# Fitting a helical minibinder to a DUF1439 protein

The target is a protein from Oceanobacter containing DUF1439, a domain of unknown function. The sequence used here may cover just one domain of it.

The site was a largely hydrophobic surface, with strands carrying target residues V56, L58, M78 and V90 and a helical stretch carrying V130, I134 and L142. Loops and charged residues lined the rim. A 70-residue minibinder laid its second helix along this surface, with its third helix alongside.

Target sequence: MSARIFTSIRTLGLALLLALTSSLASAYTIELTEAELQQRLESMMPMHRDRYFMKVTLDKPELDLTLGDGLLGFGALMTVEAPGDLGGDVKVKIAGELVYNADRGTFYLKKPKILSMDSSHISVGNQAQVKSVIEPLASKYLERKPVYTLDDEDLKQKLAKAVLKSVTVQDNKLVLELSPF

Starting binder: NKKKEEEEEEEEEDEDEFWLILAAIYFYIKLLALSSNGNSKEGKKKKEKYRKYFKELLKELKKIDKEEEQ

Computed backbone of the complex, before any changes:
């Protein structure tokens, strides 16, 4: 009996084991905590634009992944500098459905709704009127902006971008399902 | 280069659209927040200014929306 015959039998056995293990591959999950996402959002702010007779500044972001039903919440302090003593601050919190675009590795907030606004001088009825006017505008114009782009400088997020299948908001985390196959 | 100029204009309009809607939200919230105390001369003036700016911002948004259609 030559050693070549025994080596071939062992190699065939290992290949069959590897084939069986690879056929059992399943989806893999990655969790991004609210704190990690909040940190990224804070690094992007303050943001401002000085145009059209005013300056608008967004600062003090507040991410909320605890709303349930797959909802993502986002709040910020909006400061407006405008002529004629019209400037001031408004704190607004919105929620929406998180949608992932796999081709670009980007997340969008769809069907935005206003959770709260600075209401120290605004009645409940007037809050409803703000929502009825503003939510269609936000849906039309704000859904075009990504709320987050997977960071190619983070190896974990770079891998997730390549194989990410689904994203859900669960228990104050983003739960990413990856499929290598 | 016409394509390069078009790309720069599109970037500027998208950025402006985001900021215009934020400003419109601000002025509308302020308009309605003032309504319960707005019967003074100063209050009526301020309400009219908030309403005017909100309408102007919406007009600018509609102009950009017509140009982009996305």
């Amino acid at each position: 009996m030559s050693a070549r015959i025994f080596t071939s039998i062992r190699t065939l056995g290992l290949a069959l084991l590897l084939a069986l293990t690879s056929s059992l591959a399943s989806a893999y999950t990655i969790e991004l905590t609210e704190a990690e996402l909040q940190q990224r959002l804070e690094s992007m702010m303050p943001m401002h634009r000085d145009r059209y007779f005013m300056k608008v500044t967004l600062d003090k972001p507040e991410l909320d992944l605890t709303l349930g039903d797959g909802l993502l919440g986002f709040g910020a302090l909006m400061t407006v500098e405008a002529p004629g003593d019209l400037g001031g601050d408004v704190k607004v919190k919105i929620a929406g459905e998180l949608v992932y675009n796999a081709d670009r590795g980007t997340f969008y907030l769809k069907k935005p709704k206003i959770l709260s606004m600075d209401s120290s001088h605004i009645s409940v009825g007037n809050q409803a009127q703000v929502k009825s006017v503003i939510e269609p505008l936000a849906s039309k114009y704000l859904e075009r902006k990504p709320v987050y782009t997977l960071d190619d400088e983070d190896l974990k997020q770079k891998l997730a971008k390549a194989v990410l299948k689904s994203v859900t908001v669960q228990d104050n985390k983003l739960v990413l399902e990856l499929s290598p196959f | 280069n016409k394509k390069k100029e078009e790309e720069e204009e599109e970037e500027e309009e998208d950025e402006d659209e985001f900021w215009l809607i934020l400003a419109a939200i601000y002025f509308y919230i302020k308009l309605l927040a003032l309504s319960s105390n707005g019967n003074s001369k100063e209050g009526k003036k301020k309400k009219e200014k908030y309403r005017k700016y909100f309408k102007e911002l919406l007009k600018e948004l509609k102009k950009i929306d017509k140009e982009e259609e996305q």

Every structure and binding effect described here was computed, not measured. Each design was compared with the parent sequence, meaning the best binder up to that point. Changes always refer to the binder.

## The second helix and its hydrophobic bed

The first design was Y26M/L32V/A33V. Binder Y26 lay against target M78, V80 and V90 and hydrogen-bonded to the backbone of the L86–G88 loop, while binder L32 touched target N126, Q129 and V130, and binder A33 met target I122. With these changes, predicted affinity slipped. Methionine kept much of the tyrosine's packing without its hydrogen bonds, and V32 lost a backbone hydrogen bond to target N126. Valine is a poor helix former, so two adjacent valines may have contributed.

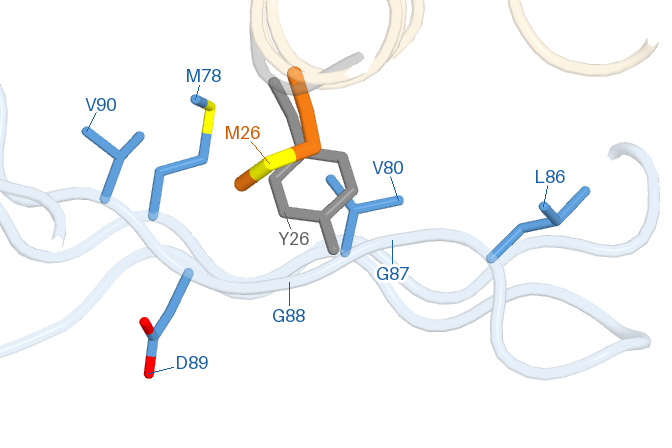
Y26M beside target M78, V80, V90 and the L86–D89 loop, with the old side chain gray, the new one orange and target residues blue. Only one of the repeated predictions is pictured each time, with dashes for its possible hydrogen bonds; a bond that most other predictions lack is treated as absent in the text.

Next came L22E/L32R/Q70E. Binder L22 rested on target L58, binder L32 sat by target N126, and binder Q70 had no lasting contact. Of the two sequences, the parent was the better predicted binder. E22 formed a salt bridge with target R49 and R32 hydrogen-bonded to target Q129, but binder W19 left target M47 and H48. The new polar bonds probably did not repay the cost of putting a charge among hydrophobic side chains.

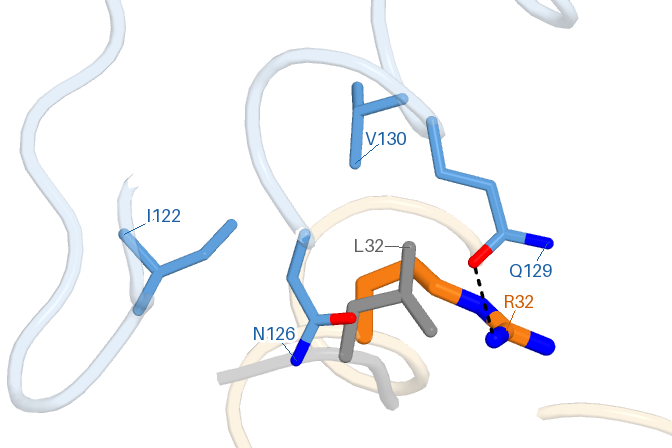
L32R with target I122, N126, Q129 and V130.

F18I/F27L/L32E/A33L changed both ends of the helix. Binder F18 had contacted target L58 and L142, and binder F27 target M54, while positions 32 and 33 faced target N126 and I122. Carrying these changes, the binder was predicted to bind far worse than the parent sequence. No reliable bound arrangement emerged, so the loss of two aromatic rings is only a possible explanation.

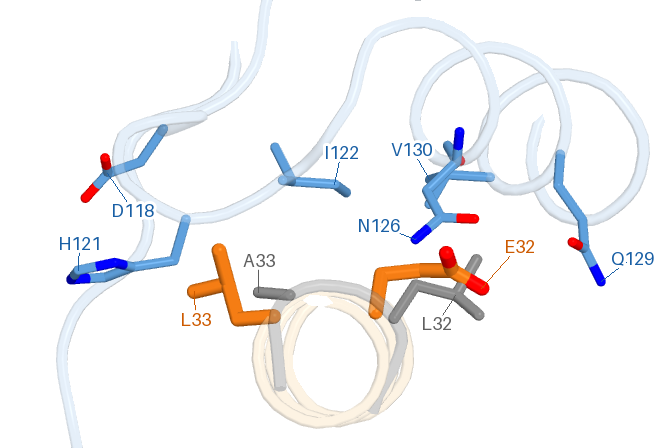
L32E/A33L, overlaid on the parent's pose, near target I122, N126, Q129 and V130.

In D14E/F27I/Y28H/Q70N, binder D14 and Q70 had no stable partners. Binder F27 touched target M54, and binder Y28 covered target V130, V133 and I134 while hydrogen-bonding to Q129. Predicted binding fell sharply. E14 gained a salt bridge to target K145, but I27 traded target M54 for L86, and H28 lost target I134 and the hydrogen bond. The smaller side chains likely covered the hydrophobic surface less well.

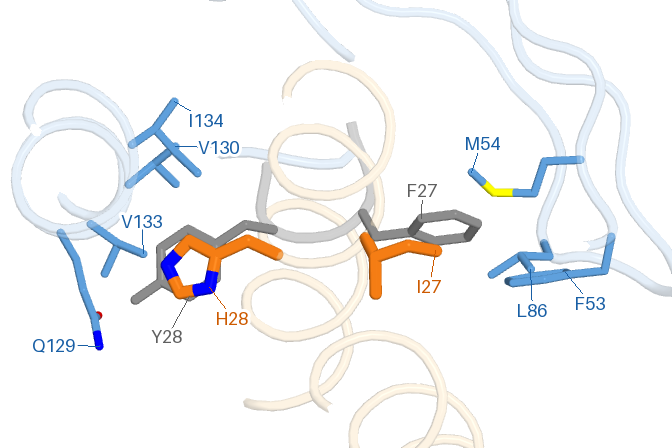
Y28H and F27I with target M54, L86, Q129, V130, V133 and I134.

## The strand edge and the charged rim

E15Q/W19E/Y28N/D65E involved two salt bridges, from binder E15 to target R49 and binder D65 to target K140. It also replaced binder Y28 on the target helix and binder W19, which spread across target M47, H48, R49, V56 and L58. With these changes, modelled affinity dropped steeply. The binder shifted, both bridges disappeared, E19 touched only target R49 and R51, and N28 only target I134. Swapping two large rings for small polar groups probably removed much of the anchoring.

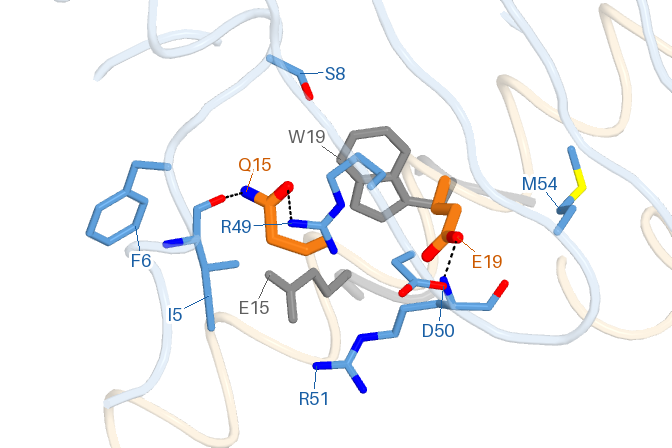
W19E and E15Q near target R49, D50, R51 and M54.

L22E/I29L/A33R altered binder L22 on target L58, binder I29 on target V90, M117 and V130, and binder A33 on target I122. Between parent and variant, the prediction favored the parent. E22 paired with target R49 and R33 with target D118, while L29 exchanged target V130 for V92. As in the earlier L22E design, binder W19 lost target M47 and H48, suggesting that glutamate here disturbed the neighboring packing.

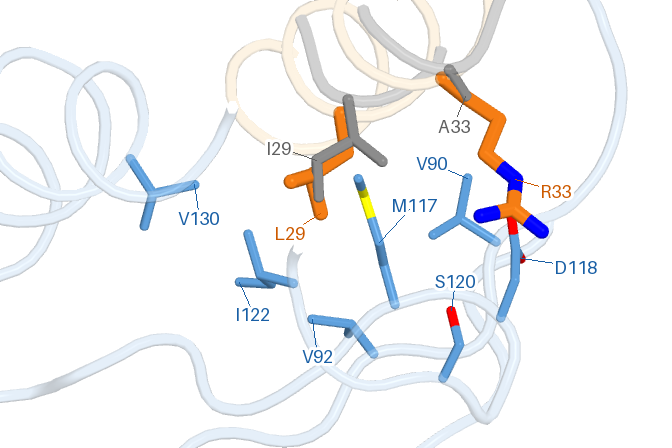
I29L and A33R with target V90, V92, M117, D118, I122 and V130.

E15I/A23G/S36N replaced binder E15, the partner of target R49, along with binder A23 against target M54 and binder S36, which grazed target H121. This variant was predicted to bind better and became the parent sequence. The new residues made only faint contacts, and the salt bridge was gone. However, binder L22 now reached target V56 and M78, and binder I25 also reached M78. Glycine may have let the helix settle closer to the strands, though no change was tested alone.

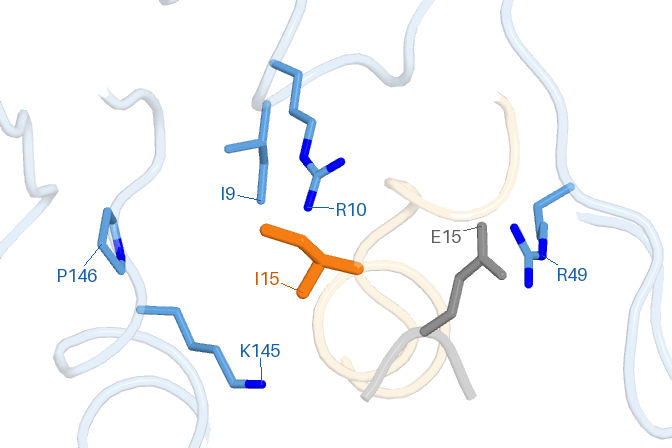
E15I near target R49, K145 and P146.

## The loops between the binder's helices

Y26T/N36S/Y53M/L57W changed binder Y26 at the target's L86–G88 loop and binder N36, which brushed target H121 and N126. In the third helix, binder Y53 lay on target F53, P83 and L86, and binder L57 on target F53 and M54. The computed effect on binding was strongly downward. No dependable complex was obtained. Threonine may have been too short to fill the space at 26, and tryptophan too bulky at 57.

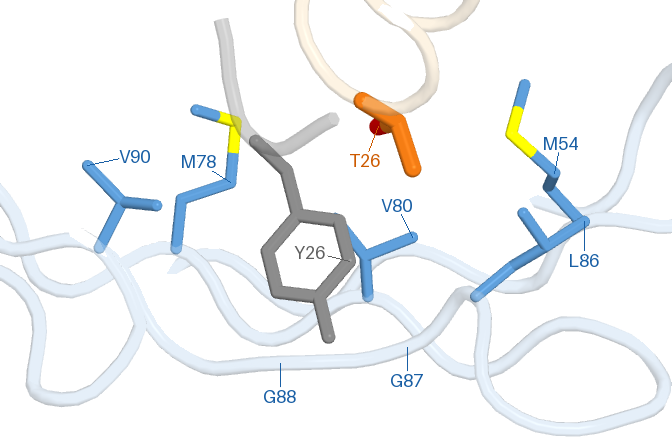
Y26T with target M54, M78, V80, V90 and the L86–G88 loop.

In E17R/L20V/L22K, binder E17 had formed a salt bridge with target K145, binder L20 touched target Y52, and binder L22 contacted target V56, L58 and M78. With these changes, expected affinity declined. V20 kept its partner, but R17 placed a positive charge beside target K145, and K22 retained only target L58. Repulsion and lost packing were both plausible causes, and designs with either charge at 22 had now fallen short.

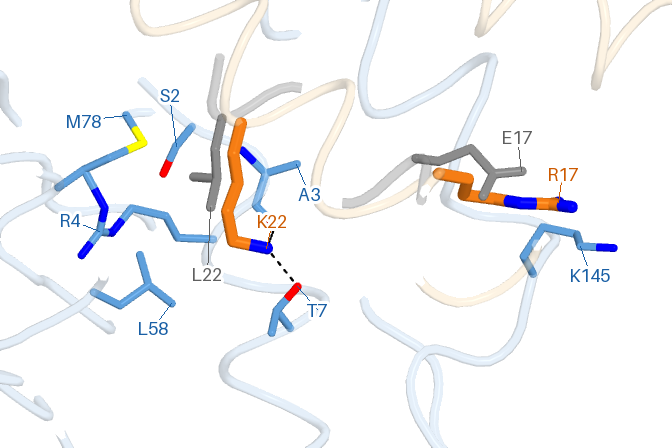
L22K and E17R with target L58, M78 and K145.

F27M/Y50E/L58A replaced binder F27 on target F53 and A82, binder Y50 on target L86, and binder L58 on target L137. Of the two sequences, the parent was the better predicted binder by a wide margin. The variant had no trustworthy placement. All three changes removed hydrophobic bulk, which could have weakened the interface or the binder's own fold.

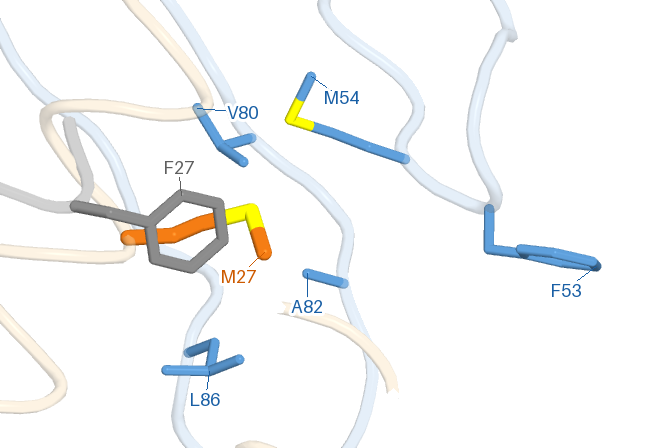
F27M among target F53, M54, V80, A82 and L86.

Then came I15N/Y50G/Y53W/E56L. Binder I15 and E56 only skimmed target P146 and F53, respectively. Binder Y50 and Y53 both contacted target L86, with Y53 also reaching target F53 and P83. This variant was predicted to bind far more weakly than the parent sequence. W53 and L56 both met target F53, but W53 lost target P83 and L86, and G50 scarcely reached L86. The third helix's hold on that loop probably suffered, and glycine may also have loosened the helix.

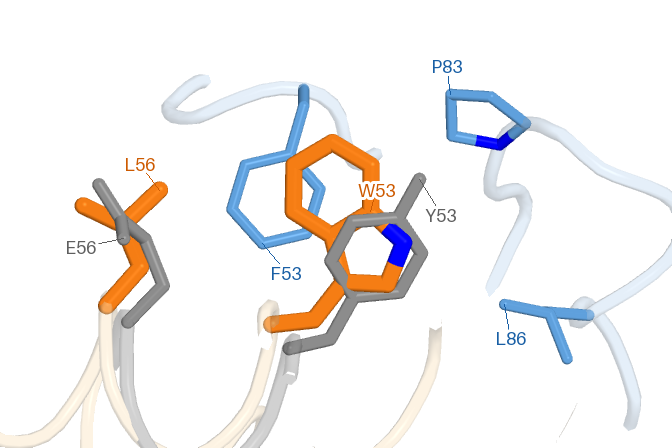
Y53W and E56L with target F53, P83 and L86.

## The center of the site and its margins

I21E/Y26E/D65L changed binder I21 on target L137 and L142, binder Y26 on target M78, V80 and V90, and binder D65, which touched target Y141 and paired with R144. Predicted binding went steeply down. No convincing pose was found. A likely reason is that two glutamates would have had to shed water to enter hydrophobic surroundings, while a rim salt bridge was also removed.

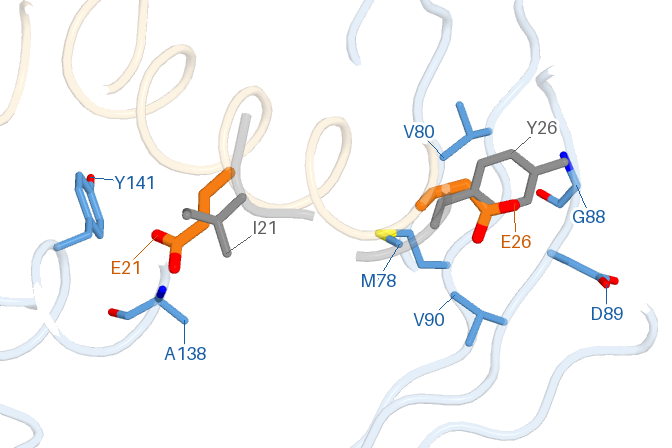
Y26E and I21E with target M78, V80, V90, A138 and Y141.

In D16M/L20H/E56K/E60Q, binder D16 had bridged to target R49 and R51 and hydrogen-bonded to Y52. Binder L20 and E60 also touched target Y52, and binder E56 grazed target F53. With these changes, computed affinity fell a long way. The binder could not be placed with confidence. Methionine cannot reproduce aspartate's polar network, making D16M a suspect, though the other changes may have contributed.

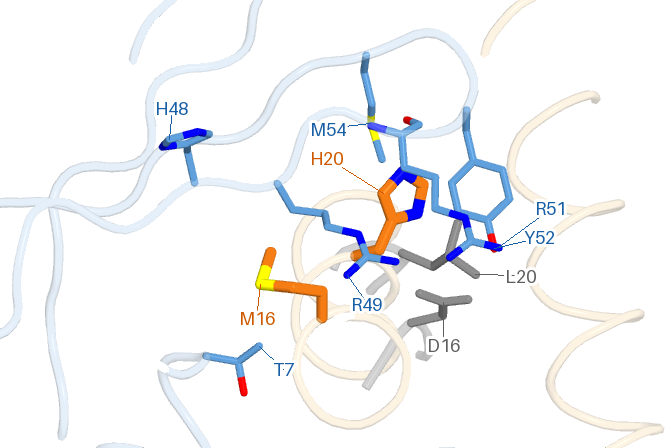
D16M/L20H, overlaid on the parent's pose, near target R49, R51, Y52 and M54.

W19Y/Y26F/N36S altered binder W19 on the target strands around R49, binder Y26 at the target's L86–G88 loop, and binder N36 near target H121. Neither parent nor variant was clearly the better predicted binder, and the parent was kept. Y19 held target H48, R49 and V56 but lost M47 and L58, while S36 had no regular partner. F26 kept the tyrosine's packing without its hydrogen bonds, suggesting that filling this space mattered more than the hydroxyl group.

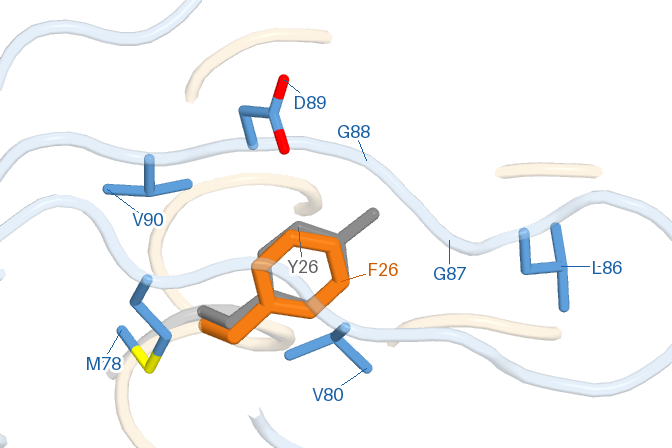
Y26F with target M78, V80, V90 and the L86–D89 loop.

Y26M/L31I/E56R/L57T changed binder Y26 in the same pocket and binder L31, which had no persistent target contact. Binder E56 lay at the edge of target F53, and binder L57 rested on target F53 and M54. Carrying these changes, the binder was predicted to bind better, and it became the parent sequence. M26 kept the packing and added target D89, R56 lay against target F53, and I31 stayed off the interface. T57 drew back from the target while binder F27 gained target M54 and V80, perhaps using the freed room. Y26M had also appeared in a weaker design, so its value probably depended on the changes around it.

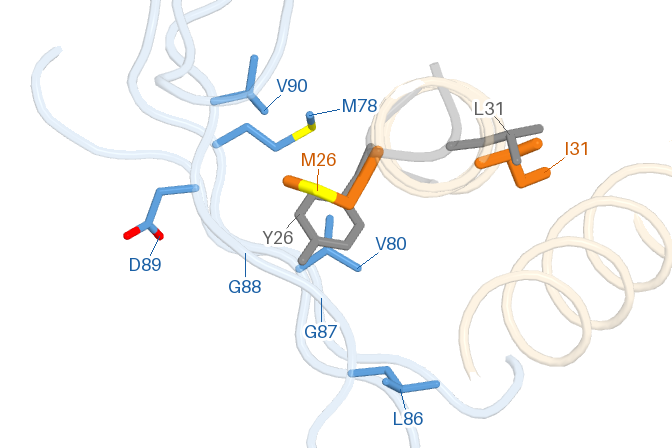
Y26M and L31I, with target M78, V80, V90 and the L86–D89 loop.

In K2T/I25F/K62M, binder K2 had no steady partner, binder K62 brushed target Y141, and binder I25 sat among target M78, I114 and I134. Predicted binding dropped heavily. No credible complex emerged. Since the lysines contributed little contact, the likeliest explanation was a phenyl ring crowding a space that suited isoleucine.

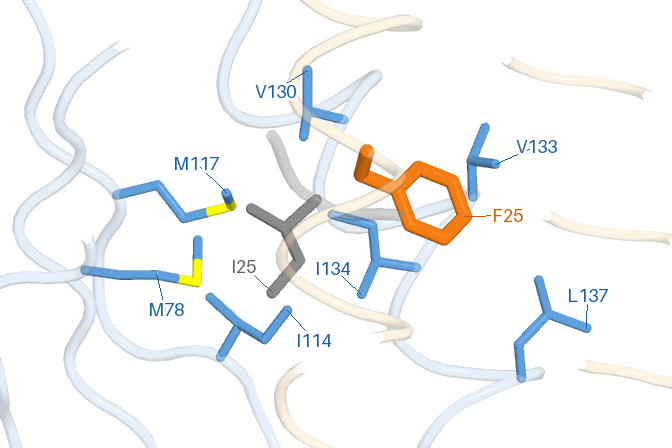
I25F among target M78, I114, M117, V130 and I134.

## What this target wants from a binder

The best design combined E15I/A23G/S36N with Y26M/L31I/E56R/L57T. It was predicted to bind better than the starting sequence, with a confidently modelled interface.

Final binder: NKKKEEEEEEEEEDIDEFWLILGAIMFYIKILALSNNGNSKEGKKKKEKYRKYFKRTLKELKKIDKEEEQ

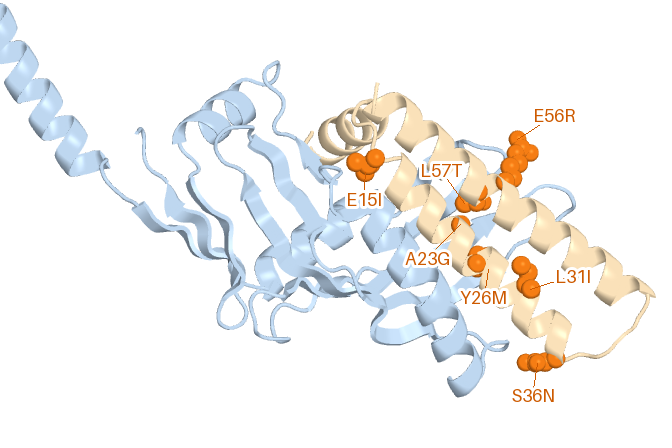
The final complex, with the target pale blue, the binder pale orange and side chains that differ from the start as orange spheres.

The predictions favored a continuous hydrophobic face on the binder's second helix. That meant aromatic rings at 18, 19, 27 and 28, and aliphatic side chains at 21, 22, 25 and 29 against the target's strands and helix. Binder position 26 accommodated tyrosine, phenylalanine or methionine, consistent with a need for a sizeable, mostly nonpolar group near target M78, V80 and V90.

Around that core, the predictions favored keeping binder Y50 and Y53 on the target's P83–L86 loop, and acidic residues at binder 16 and 17, facing target R49, R51 and K145. Small residues at binder 23 and 57, beside target M54, accompanied the gains.

Designs fared poorly in the predictions when they put charges at binder 19, 21, 22 or 26, shrank the rings at 27 and 28, or enlarged 25. New salt bridges did not rescue designs that lost hydrophobic packing. Because the changes came in groups, these preferences are inferences from the overall pattern.